Student: The target is a CUB domain of human cubilin.

Its sequence is: CGGTFYMAEGIFNSPGYPDIYPPNVECVWNIVSSPGNRLQLSFISFQLEDSQDCSRDFVEIREGNATGHLVGRYCGNSFPLNYSSIVGHTLWVRFISDGSGSGTGFQATFMKI

The starting nanobody is: QVQLVESGGGLVRTGGSLRLSCAASGSTGKLLLRKWYRQAPGLQREWIATIFLYGMTIYASSVEGRFTGSRENEETVYLYLNNLEPEDTAVYYCEVLVAGEPESYWGQGTQVTVSS

Computed backbone of the complex, before any changes:
Amino acid sequence: CGGTFYMAEGIFNSPGYPDIYPPNVECVWNIVSSPGNRLQLSFISFQLEDSQDCSRDFVEIREGNATGHLVGRYCGNSFPLNYSSIVGHTLWVRFISDGSGSGTGFQATFMKI
Amino acid sequence: QVQLVESGGGLVRTGGSLRLSCAASGSTGKLLLRKWYRQAPGLQREWIATIFLYGMTIYASSVEGRFTGSRENEETVYLYLNNLEPEDTAVYYCEVLVAGEPESYWGQGTQVTVSS
């Protein structure tokens, strides 16, 4: 799972999508465009095991990399808002699942704008 | 403010075909993804297709091979419904994403009814 994308538009999913996602995984996707371009990220489906403060299973979105500006952290049935990058040309997305609980996962879309 | 109008729904017999249209107007920003959903009586709204800005299209497994999405231009997309079955009876909705906006816009829906 995970990888780096350079194309103008595409999709990526939780492992096993549309079936339930496996426990104890970490997936990282990097969506990379050229300087001067902006990126759009949105979700078609989203259902993860819920937890307080999304401390167990979650999707985390940042501009740039793992230490970049936090866009949001999502779990449960709270559908992530559509996001257009502000200044960056790279989006970093991390999916984490713990040892228990599950859901149908997610399908996400991205494009240059 | 963006307005979306779906059209092309109607009554058709099993095995028939319809073309749905989704036209957007009044946009203050760049129109991005166009998504199609449907909602049958008593069921949750189901995503069925996404038409991307640069030509990619993706479909739910329930309609893959029977439904085809296409983009005429930034404002207007189509969804071709082929080999329709009674289970395809639903209100079909269009959704558009606008650059820089966190929420999307929805149309009022168009009814598709498939009779045996």

All structures and binding effects here are computed predictions, not laboratory measurements.

In the first trial, numbering each chain sequentially, what does the binder swap Leu53 to Val in CDR2 do?

Tutor: It is predicted to destabilize the complex. Valine keeps the backbone hydrogen bond to target Glu9, but neighbouring binder Phe52 loses contact with target Ile11. Branching so near the backbone may disturb the loop. The starting sequence remains the working design.

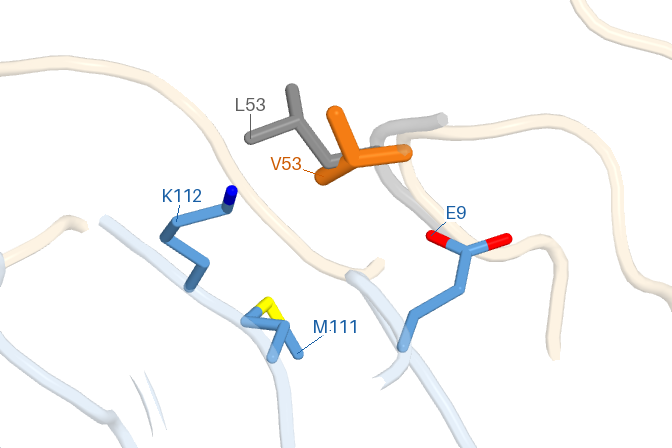
Leu53 to Val is shown near target Glu9, Met111 and Lys112, with the old side chain gray, the new one orange and target residues blue. The close-ups each come from a single predicted structure, whose polar contacts are dashed; the text follows the consensus of the predictions, so the two can differ.

Student: What about Leu33 to Val, Ile58 to Met and Pro102 to Ala, one in each CDR?

Tutor: That variant is expected to be a much weaker binder. The original residues rest on target Met111, Ile11 and Leu81, respectively, and the proline's backbone also bonds to target Asn82. The variant cannot be placed reliably on the target, so its contacts offer no explanation.

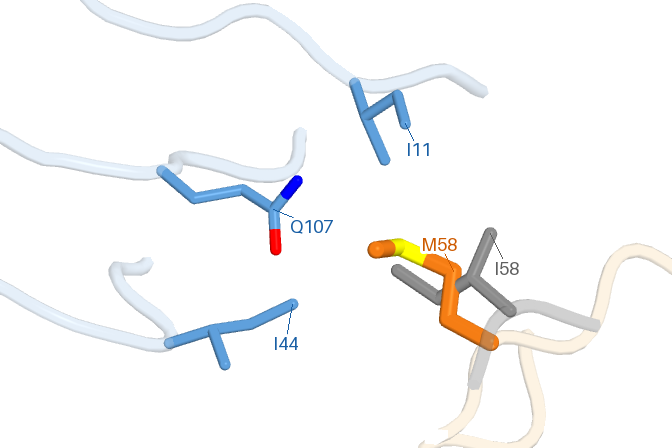
Ile58 to Met is shown with target Ile11, Ile44 and Gln107.

Student: And Gly100 to Phe, in CDR3?

Tutor: This swap is predicted to stabilize the complex. Glycine offers only a backbone hydrogen bond to target Ser84. Phenylalanine keeps it and lays its ring against target Arg38, Ser84 and Ile113, probably covering surface that glycine leaves bare. Binder Leu53 also reaches target Met111, and binder Ser104 bonds to target Asn82. Phe100 joins the working design.

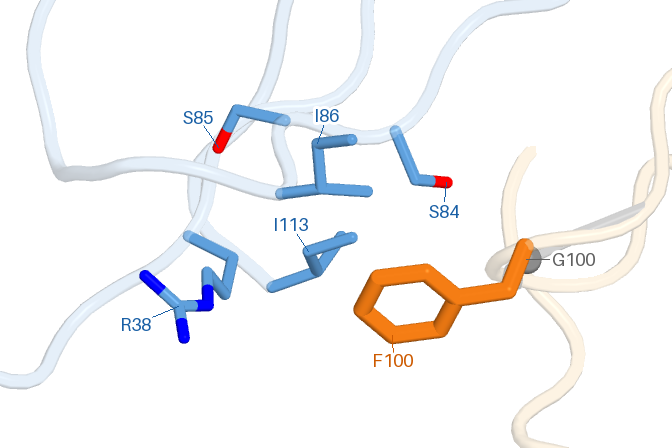
Gly100 to Phe appears beside target Arg38, Ser84 and Ile113.

Student: Further along that loop, how does Glu103 to Pro fare?

Tutor: A weaker binder is expected. The glutamate only grazes target Leu81 and Asn82, and proline makes no lasting contact. However, binder Pro102 loses its backbone pairing with target Asn82, and binder Ser104 loses its bond there too. Another rigid proline may bend the loop out of register.

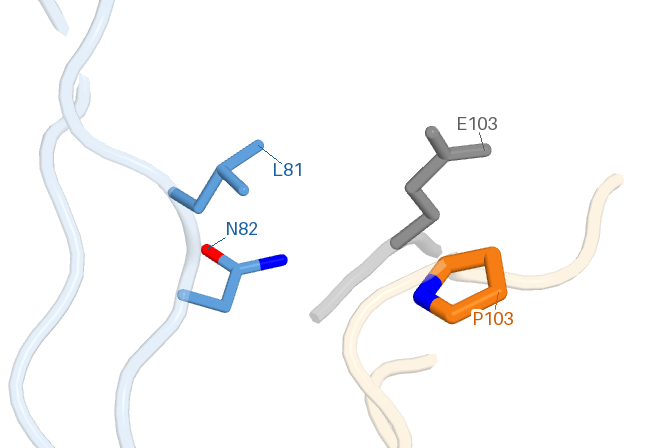
Glu103 to Pro is drawn with target Leu81 and Asn82.

Student: What happens with Ile58 to Tyr, Leu97 to Asp and Pro102 to Thr?

Tutor: Together they are predicted to destabilize the complex greatly. Tyrosine still meets target Ile11, and threonine target Leu81. In CDR3, aspartate trades leucine's packing against target Asn82 for hydrogen bonds to it and target Ser42, while binder Lys35 loses its bond to the backbone of target Phe43. Burying a charge may cost more than the new bonds repay, though no swap is isolated.

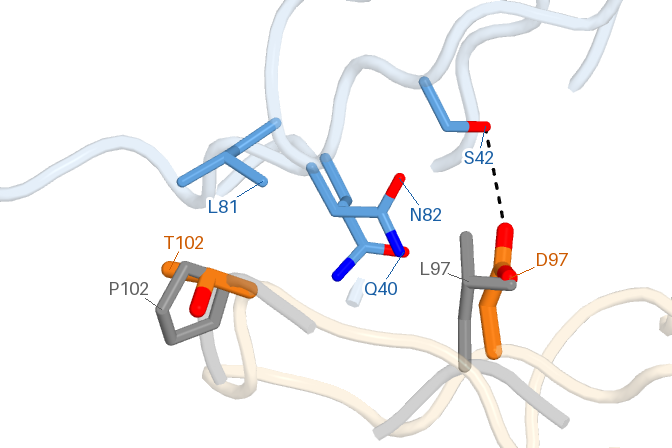
Leu97 to Asp and Pro102 to Thr are shown with target Gln40, Ser42, Leu81 and Asn82.

Student: Suppose Leu97 to Asp and Pro102 to Thr come with Met56 to Arg instead?

Tutor: Again, a far weaker binder is expected. The CDR3 swaps make the same contacts as in the previous trial. In CDR2, methionine lies along target Glu9, Gly10 and Ile11 and bonds to that glutamate through its backbone. Arginine merely brushes them, so the opposite charges yield no salt bridge.

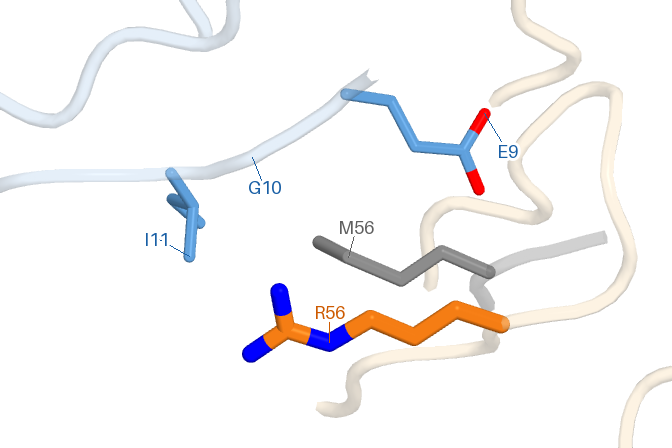
Met56 to Arg is shown beside target Glu9, Gly10 and Ile11.

Student: How about Leu32 to Thr, Tyr54 to Ser and Ile58 to Tyr?

Tutor: This combination is expected to be a much stronger binder, and it becomes the working design. In CDR1, threonine replaces leucine's packing against target Gln40 with a hydrogen bond, while still touching target Met111 and Ile113. That seems to suit a partly polar, partly greasy patch.

In CDR2, serine gives up tyrosine's contacts with target Ala8 and Lys112 and hydrogen-bonds to target Glu9, as the loop's backbone bonds to that glutamate disappear. Binder Tyr58 keeps the contact with target Ile11, and binder Leu97 and Val98 now engage target Gln40. This trial alone cannot divide the credit.

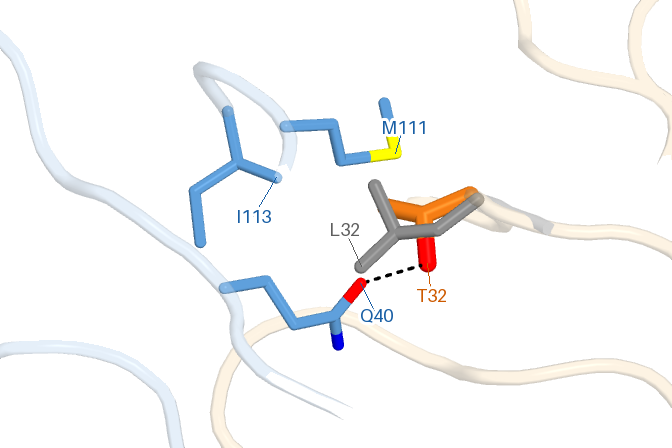
Leu32 to Thr appears with target Gln40, Met111 and Ile113.

Student: What does Leu33 to Val do by itself?

Tutor: It is predicted to leave the complex about as stable as before. The shorter side chain keeps target Met111 but no longer reaches target Thr109. Binder Lys35 loses its bond to target Phe43 and settles against target Ile44, so small gains may offset the losses. The working design keeps Leu33.

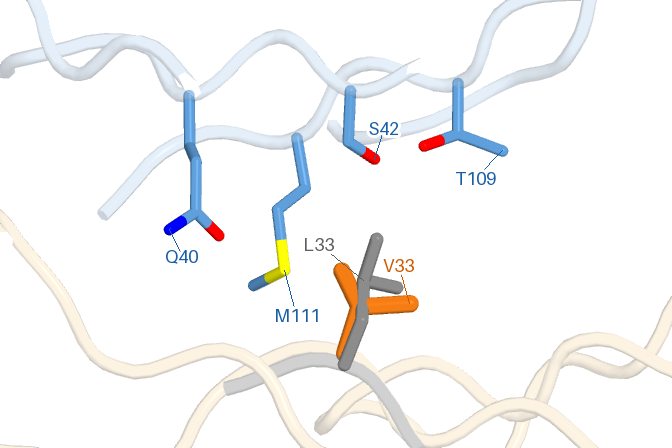
Leu33 to Val is drawn near target Thr109 and Met111.

Student: And Leu53 to Tyr, Phe100 to Met and Glu103 to Gln?

Tutor: These are predicted to destabilize the complex. Tyrosine only skims target Met111, where leucine sits snugly. Methionine keeps target Arg38 and Ser84 but misses target Ile113, and glutamine stays peripheral, like the glutamate. Lost hydrophobic contact is a plausible cause.

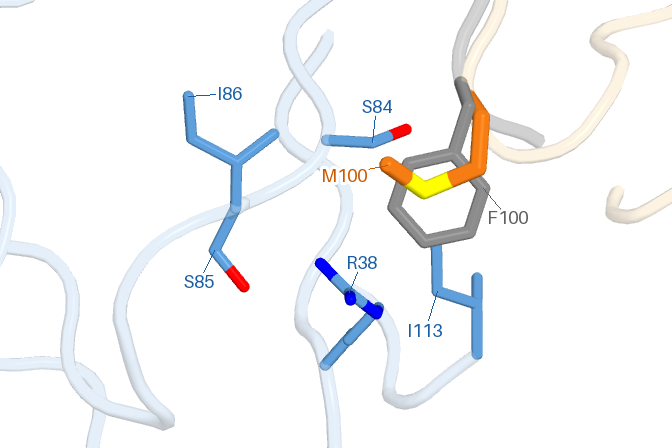
Phe100 to Met is shown with target Arg38, Ser84 and Ile113.

Student: What comes of Thr32 to Arg, Ser54 to Arg and Phe100 to Thr?

Tutor: The result is expected to be a much weaker binder. The swaps remove the small side chains bonding to target Gln40 and Glu9, plus the ring against target Arg38 and Ile113. Arginines might crowd those sites, but with no dependable bound structure, that is conjecture.

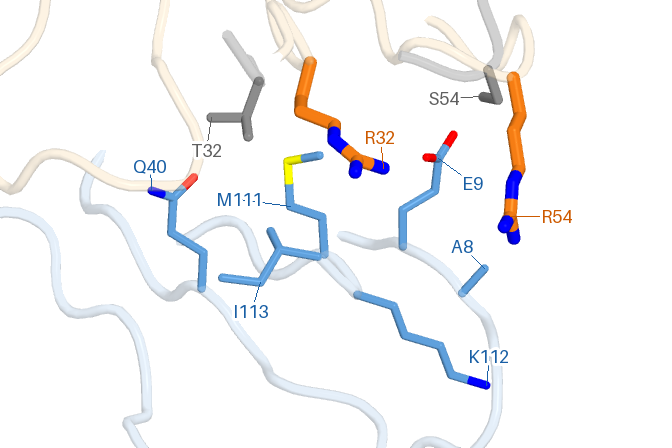
Thr32 to Arg and Ser54 to Arg appear with target Glu9, Gln40, Met111 and Ile113.

Student: What if Thr32 to Leu restores the starting residue there?

Tutor: That is predicted to destabilize the complex sharply. Leucine still touches target Met111 and Ile113, but its side chain cannot hydrogen-bond to target Gln40, and binder Leu97 loses that glutamine too. This isolates Thr32 as important in the working design, probably through its hydroxyl and compact shape.

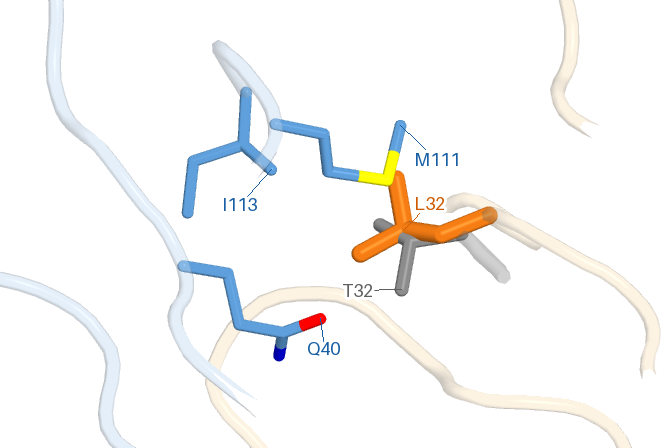
Thr32 to Leu is shown against target Gln40, Met111 and Ile113.

Student: How do Phe52 to Arg, Ala99 to Asn and Pro102 to His fare?

Tutor: A far weaker binder is expected. In CDR2, phenylalanine spans target Glu9, Gly10, Ile11, Thr109 and Met111, a largely uncharged surface that arginine may suit poorly. The proline holds target Leu81 and Asn82, while the alanine makes only glancing contact. No trustworthy arrangement emerges for the variant, so the blame stays unassigned.

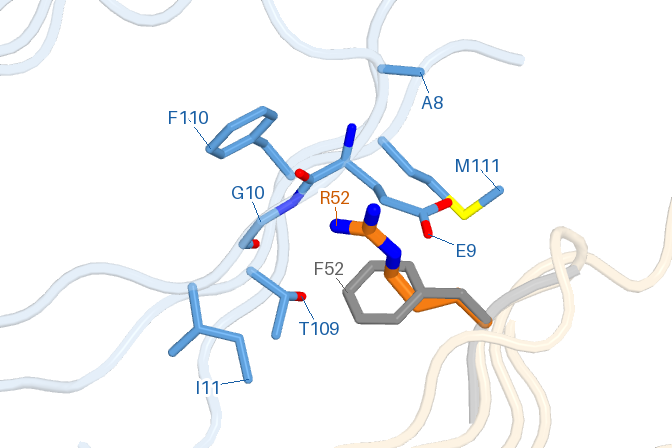
Phe52 to Arg is shown near target Glu9, Ile11, Thr109 and Met111, with the variant laid onto the earlier design's pose.

Student: What about just Ala99 to Gly, in CDR3?

Tutor: It is predicted to destabilize the complex greatly. Alanine hardly meets target Gln40, Ser84 and Ile113, and glycine even adds a backbone bond to that glutamine. But binder Val98 and Phe100 lose their backbone bonds to target Gln40 and Ser84, respectively. Alanine probably steadies a loop that glycine makes too flexible.

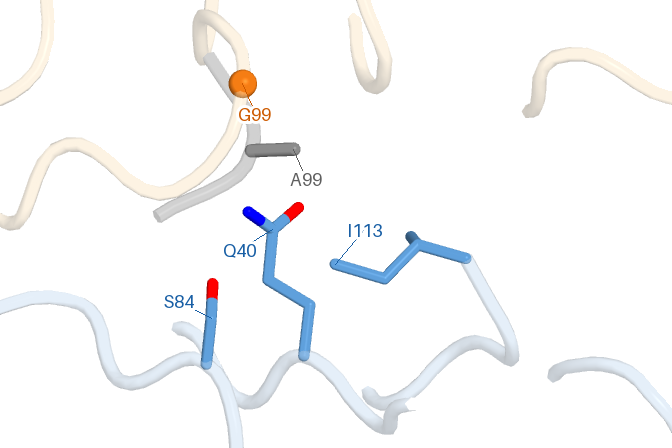
Ala99 to Gly is drawn with target Gln40, Ser84 and Ile113.

Student: And Tyr58 to Val, Leu97 to Ser and Pro102 to Trp?

Tutor: This variant is expected to be a weaker binder. Valine still touches target Ile11. Serine exchanges leucine's packing against target Gln40 and Asn82 for a hydrogen bond to the latter. Tryptophan keeps target Leu81 and adds target Tyr83, but retains only part of proline's bonding to target Asn82. The additions apparently fail to cover the losses.

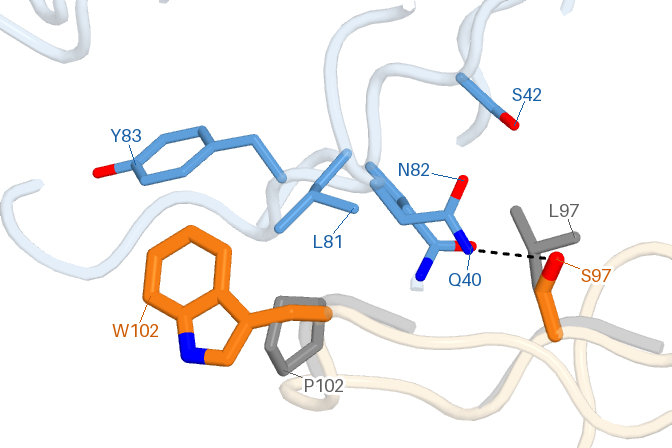
Pro102 to Trp and Leu97 to Ser appear with target Gln40, Leu81, Asn82 and Tyr83.

Student: Back in CDR1, what does Thr32 to Phe do?

Tutor: It is predicted to destabilize the complex severely. Like leucine, phenylalanine contacts target Met111 and Ile113 without bonding to target Gln40. Binder Phe52 also loses target Thr109, and binder Leu53 loses target Met111, suggesting that the bulky ring displaces its neighbours.

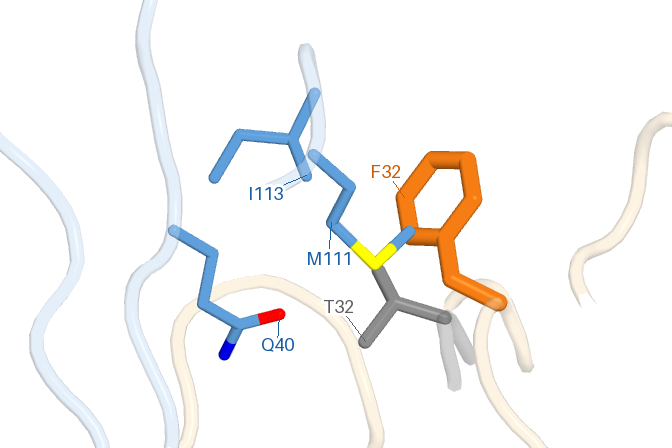
Thr32 to Phe is shown beside target Gln40, Met111 and Ile113.

Student: What about Thr32 to Ser, with Thr50 to Ser and Ser54 to His in CDR2?

Tutor: They are expected to give a much weaker binder. The nanobody shifts, and none of the new residues holds a steady contact. The bonds from binder Thr32 to target Gln40 and binder Ser54 to target Glu9 vanish, as does binder Thr50's faint touch on target Ile44 and Thr109. Keeping a hydroxyl at position 32 is not enough in this combination.

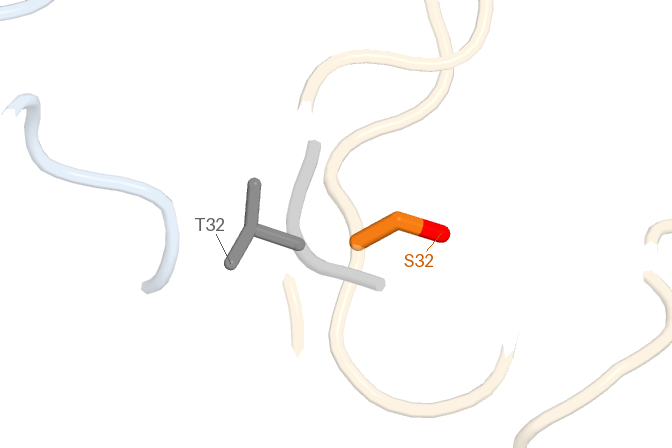
Thr32 to Ser is shown with the old binder laid onto the new pose and no target residue near enough to draw.

Student: Within CDR3, how do Val98 to Ser, Phe100 to Leu and Pro102 to Leu turn out?

Tutor: They are predicted to destabilize the complex heavily. The original residues make backbone bonds to target Gln40, Ser84 and Asn82, respectively. Their side chains may shape the loop for those bonds, but the variant's placement is too uncertain to tell.

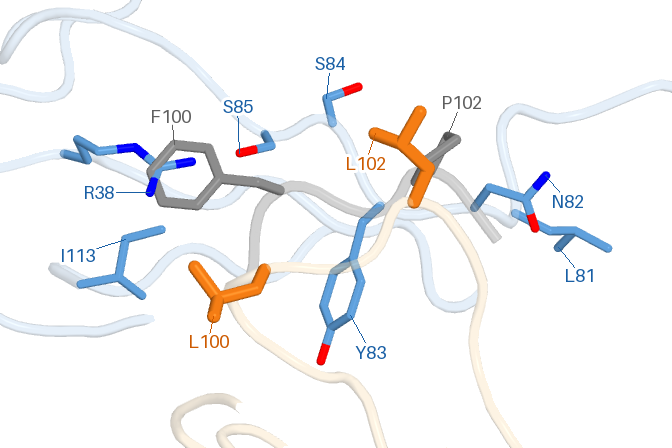
Phe100 to Leu and Pro102 to Leu are drawn with target Arg38, Leu81, Asn82 and Ser84.

Student: And Leu97 to Ile?

Tutor: A weaker binder is expected. Isoleucine keeps target Asn82 but loses target Gln40, and binder Val98's backbone bond to that glutamine goes too. The side chains are equal in size and similarly greasy, so the branching position likely matters.

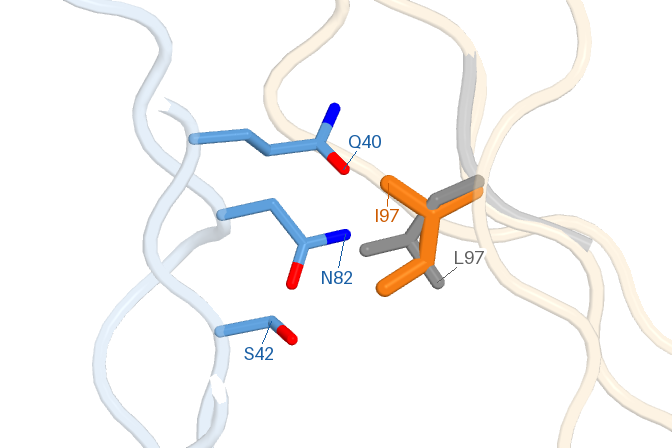
Leu97 to Ile appears near target Gln40, Ser42 and Asn82.

Student: What happens with Phe52 to Tyr, Val98 to Ile and Ala99 to Gly?

Tutor: This set is predicted to destabilize the complex greatly. The nanobody sits differently: tyrosine meets target Ile96 instead of phenylalanine's patch around target Ile11, isoleucine lacks valine's bond to target Gln40, and glycine bonds to target Asn24. The glycine swap is already costly alone, so the others cannot be judged separately.

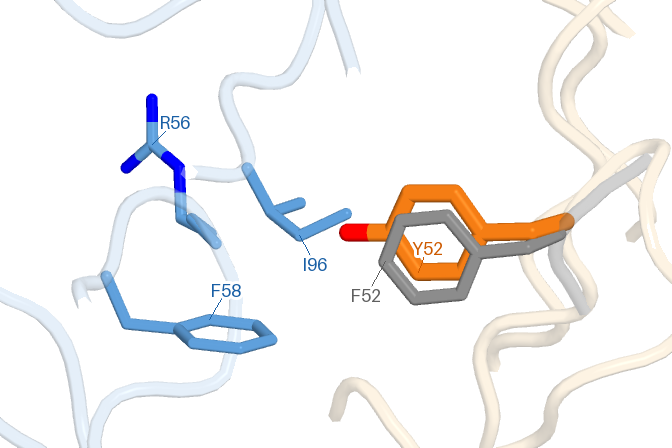
Phe52 to Tyr is shown with target Arg56, Phe58 and Ile96, with the old binder laid onto the new pose.

Student: Which design is best overall?

Tutor: The one carrying Gly100 to Phe, Leu32 to Thr, Tyr54 to Ser and Ile58 to Tyr. It is expected to be a much stronger binder than the starting nanobody, and its interface is modelled with confidence.

Its sequence is: QVQLVESGGGLVRTGGSLRLSCAASGSTGKLTLRKWYRQAPGLQREWIATIFLSGMTYYASSVEGRFTGSRENEETVYLYLNNLEPEDTAVYYCEVLVAFEPESYWGQGTQVTVSS

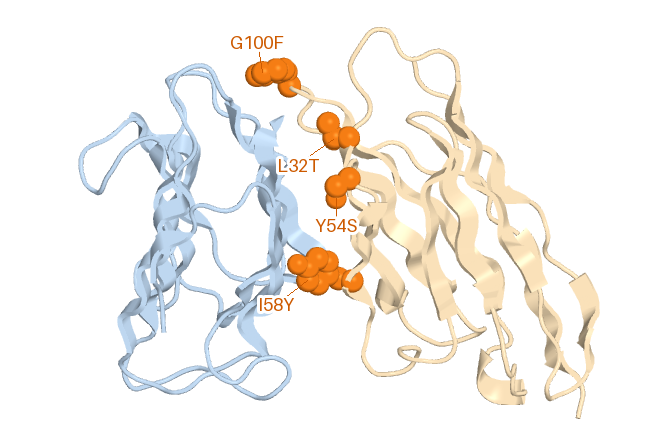
The whole final complex has the target in pale blue, the binder in pale orange and side chains that differ from the start as orange spheres.

Student: So what does this target want from a binder?

Tutor: The predictions favor hydrophobic packing across its strands, with small polar side chains where hydrogen bonds are available. The clearest cases are threonine at binder position 32, bonding to target Gln40 beside Met111 and Ile113, and phenylalanine at binder position 100, covering target Arg38, Ser84 and Ile113. Single swaps also favor the binder's Leu53, Leu97, Ala99 and Glu103, apparently in part because they support their neighbours' contacts. Binder position 33 accepts leucine or valine.

The favored design also has binder Phe52 spread between target Ile11 and Met111, Ser54 bonded to target Glu9, Tyr58 on target Ile11 and Pro102 against target Leu81 and Asn82, though these change only in combinations. Binder Lys35 and Trp47, never swapped, hold the target strand from Ser42 to Ile44.

The predictions argue against large hydrophobic residues at binder position 32, branching next to the backbone at 53 or 97, glycine at 99 and proline at 103. Less certainly, they disfavor polar replacements for Leu97 and arginines along the CDR1 and CDR2 contact face. Throughout, they favor preserving the CDR3 backbone's hydrogen bonds to target Gln40, Asn82 and Ser84.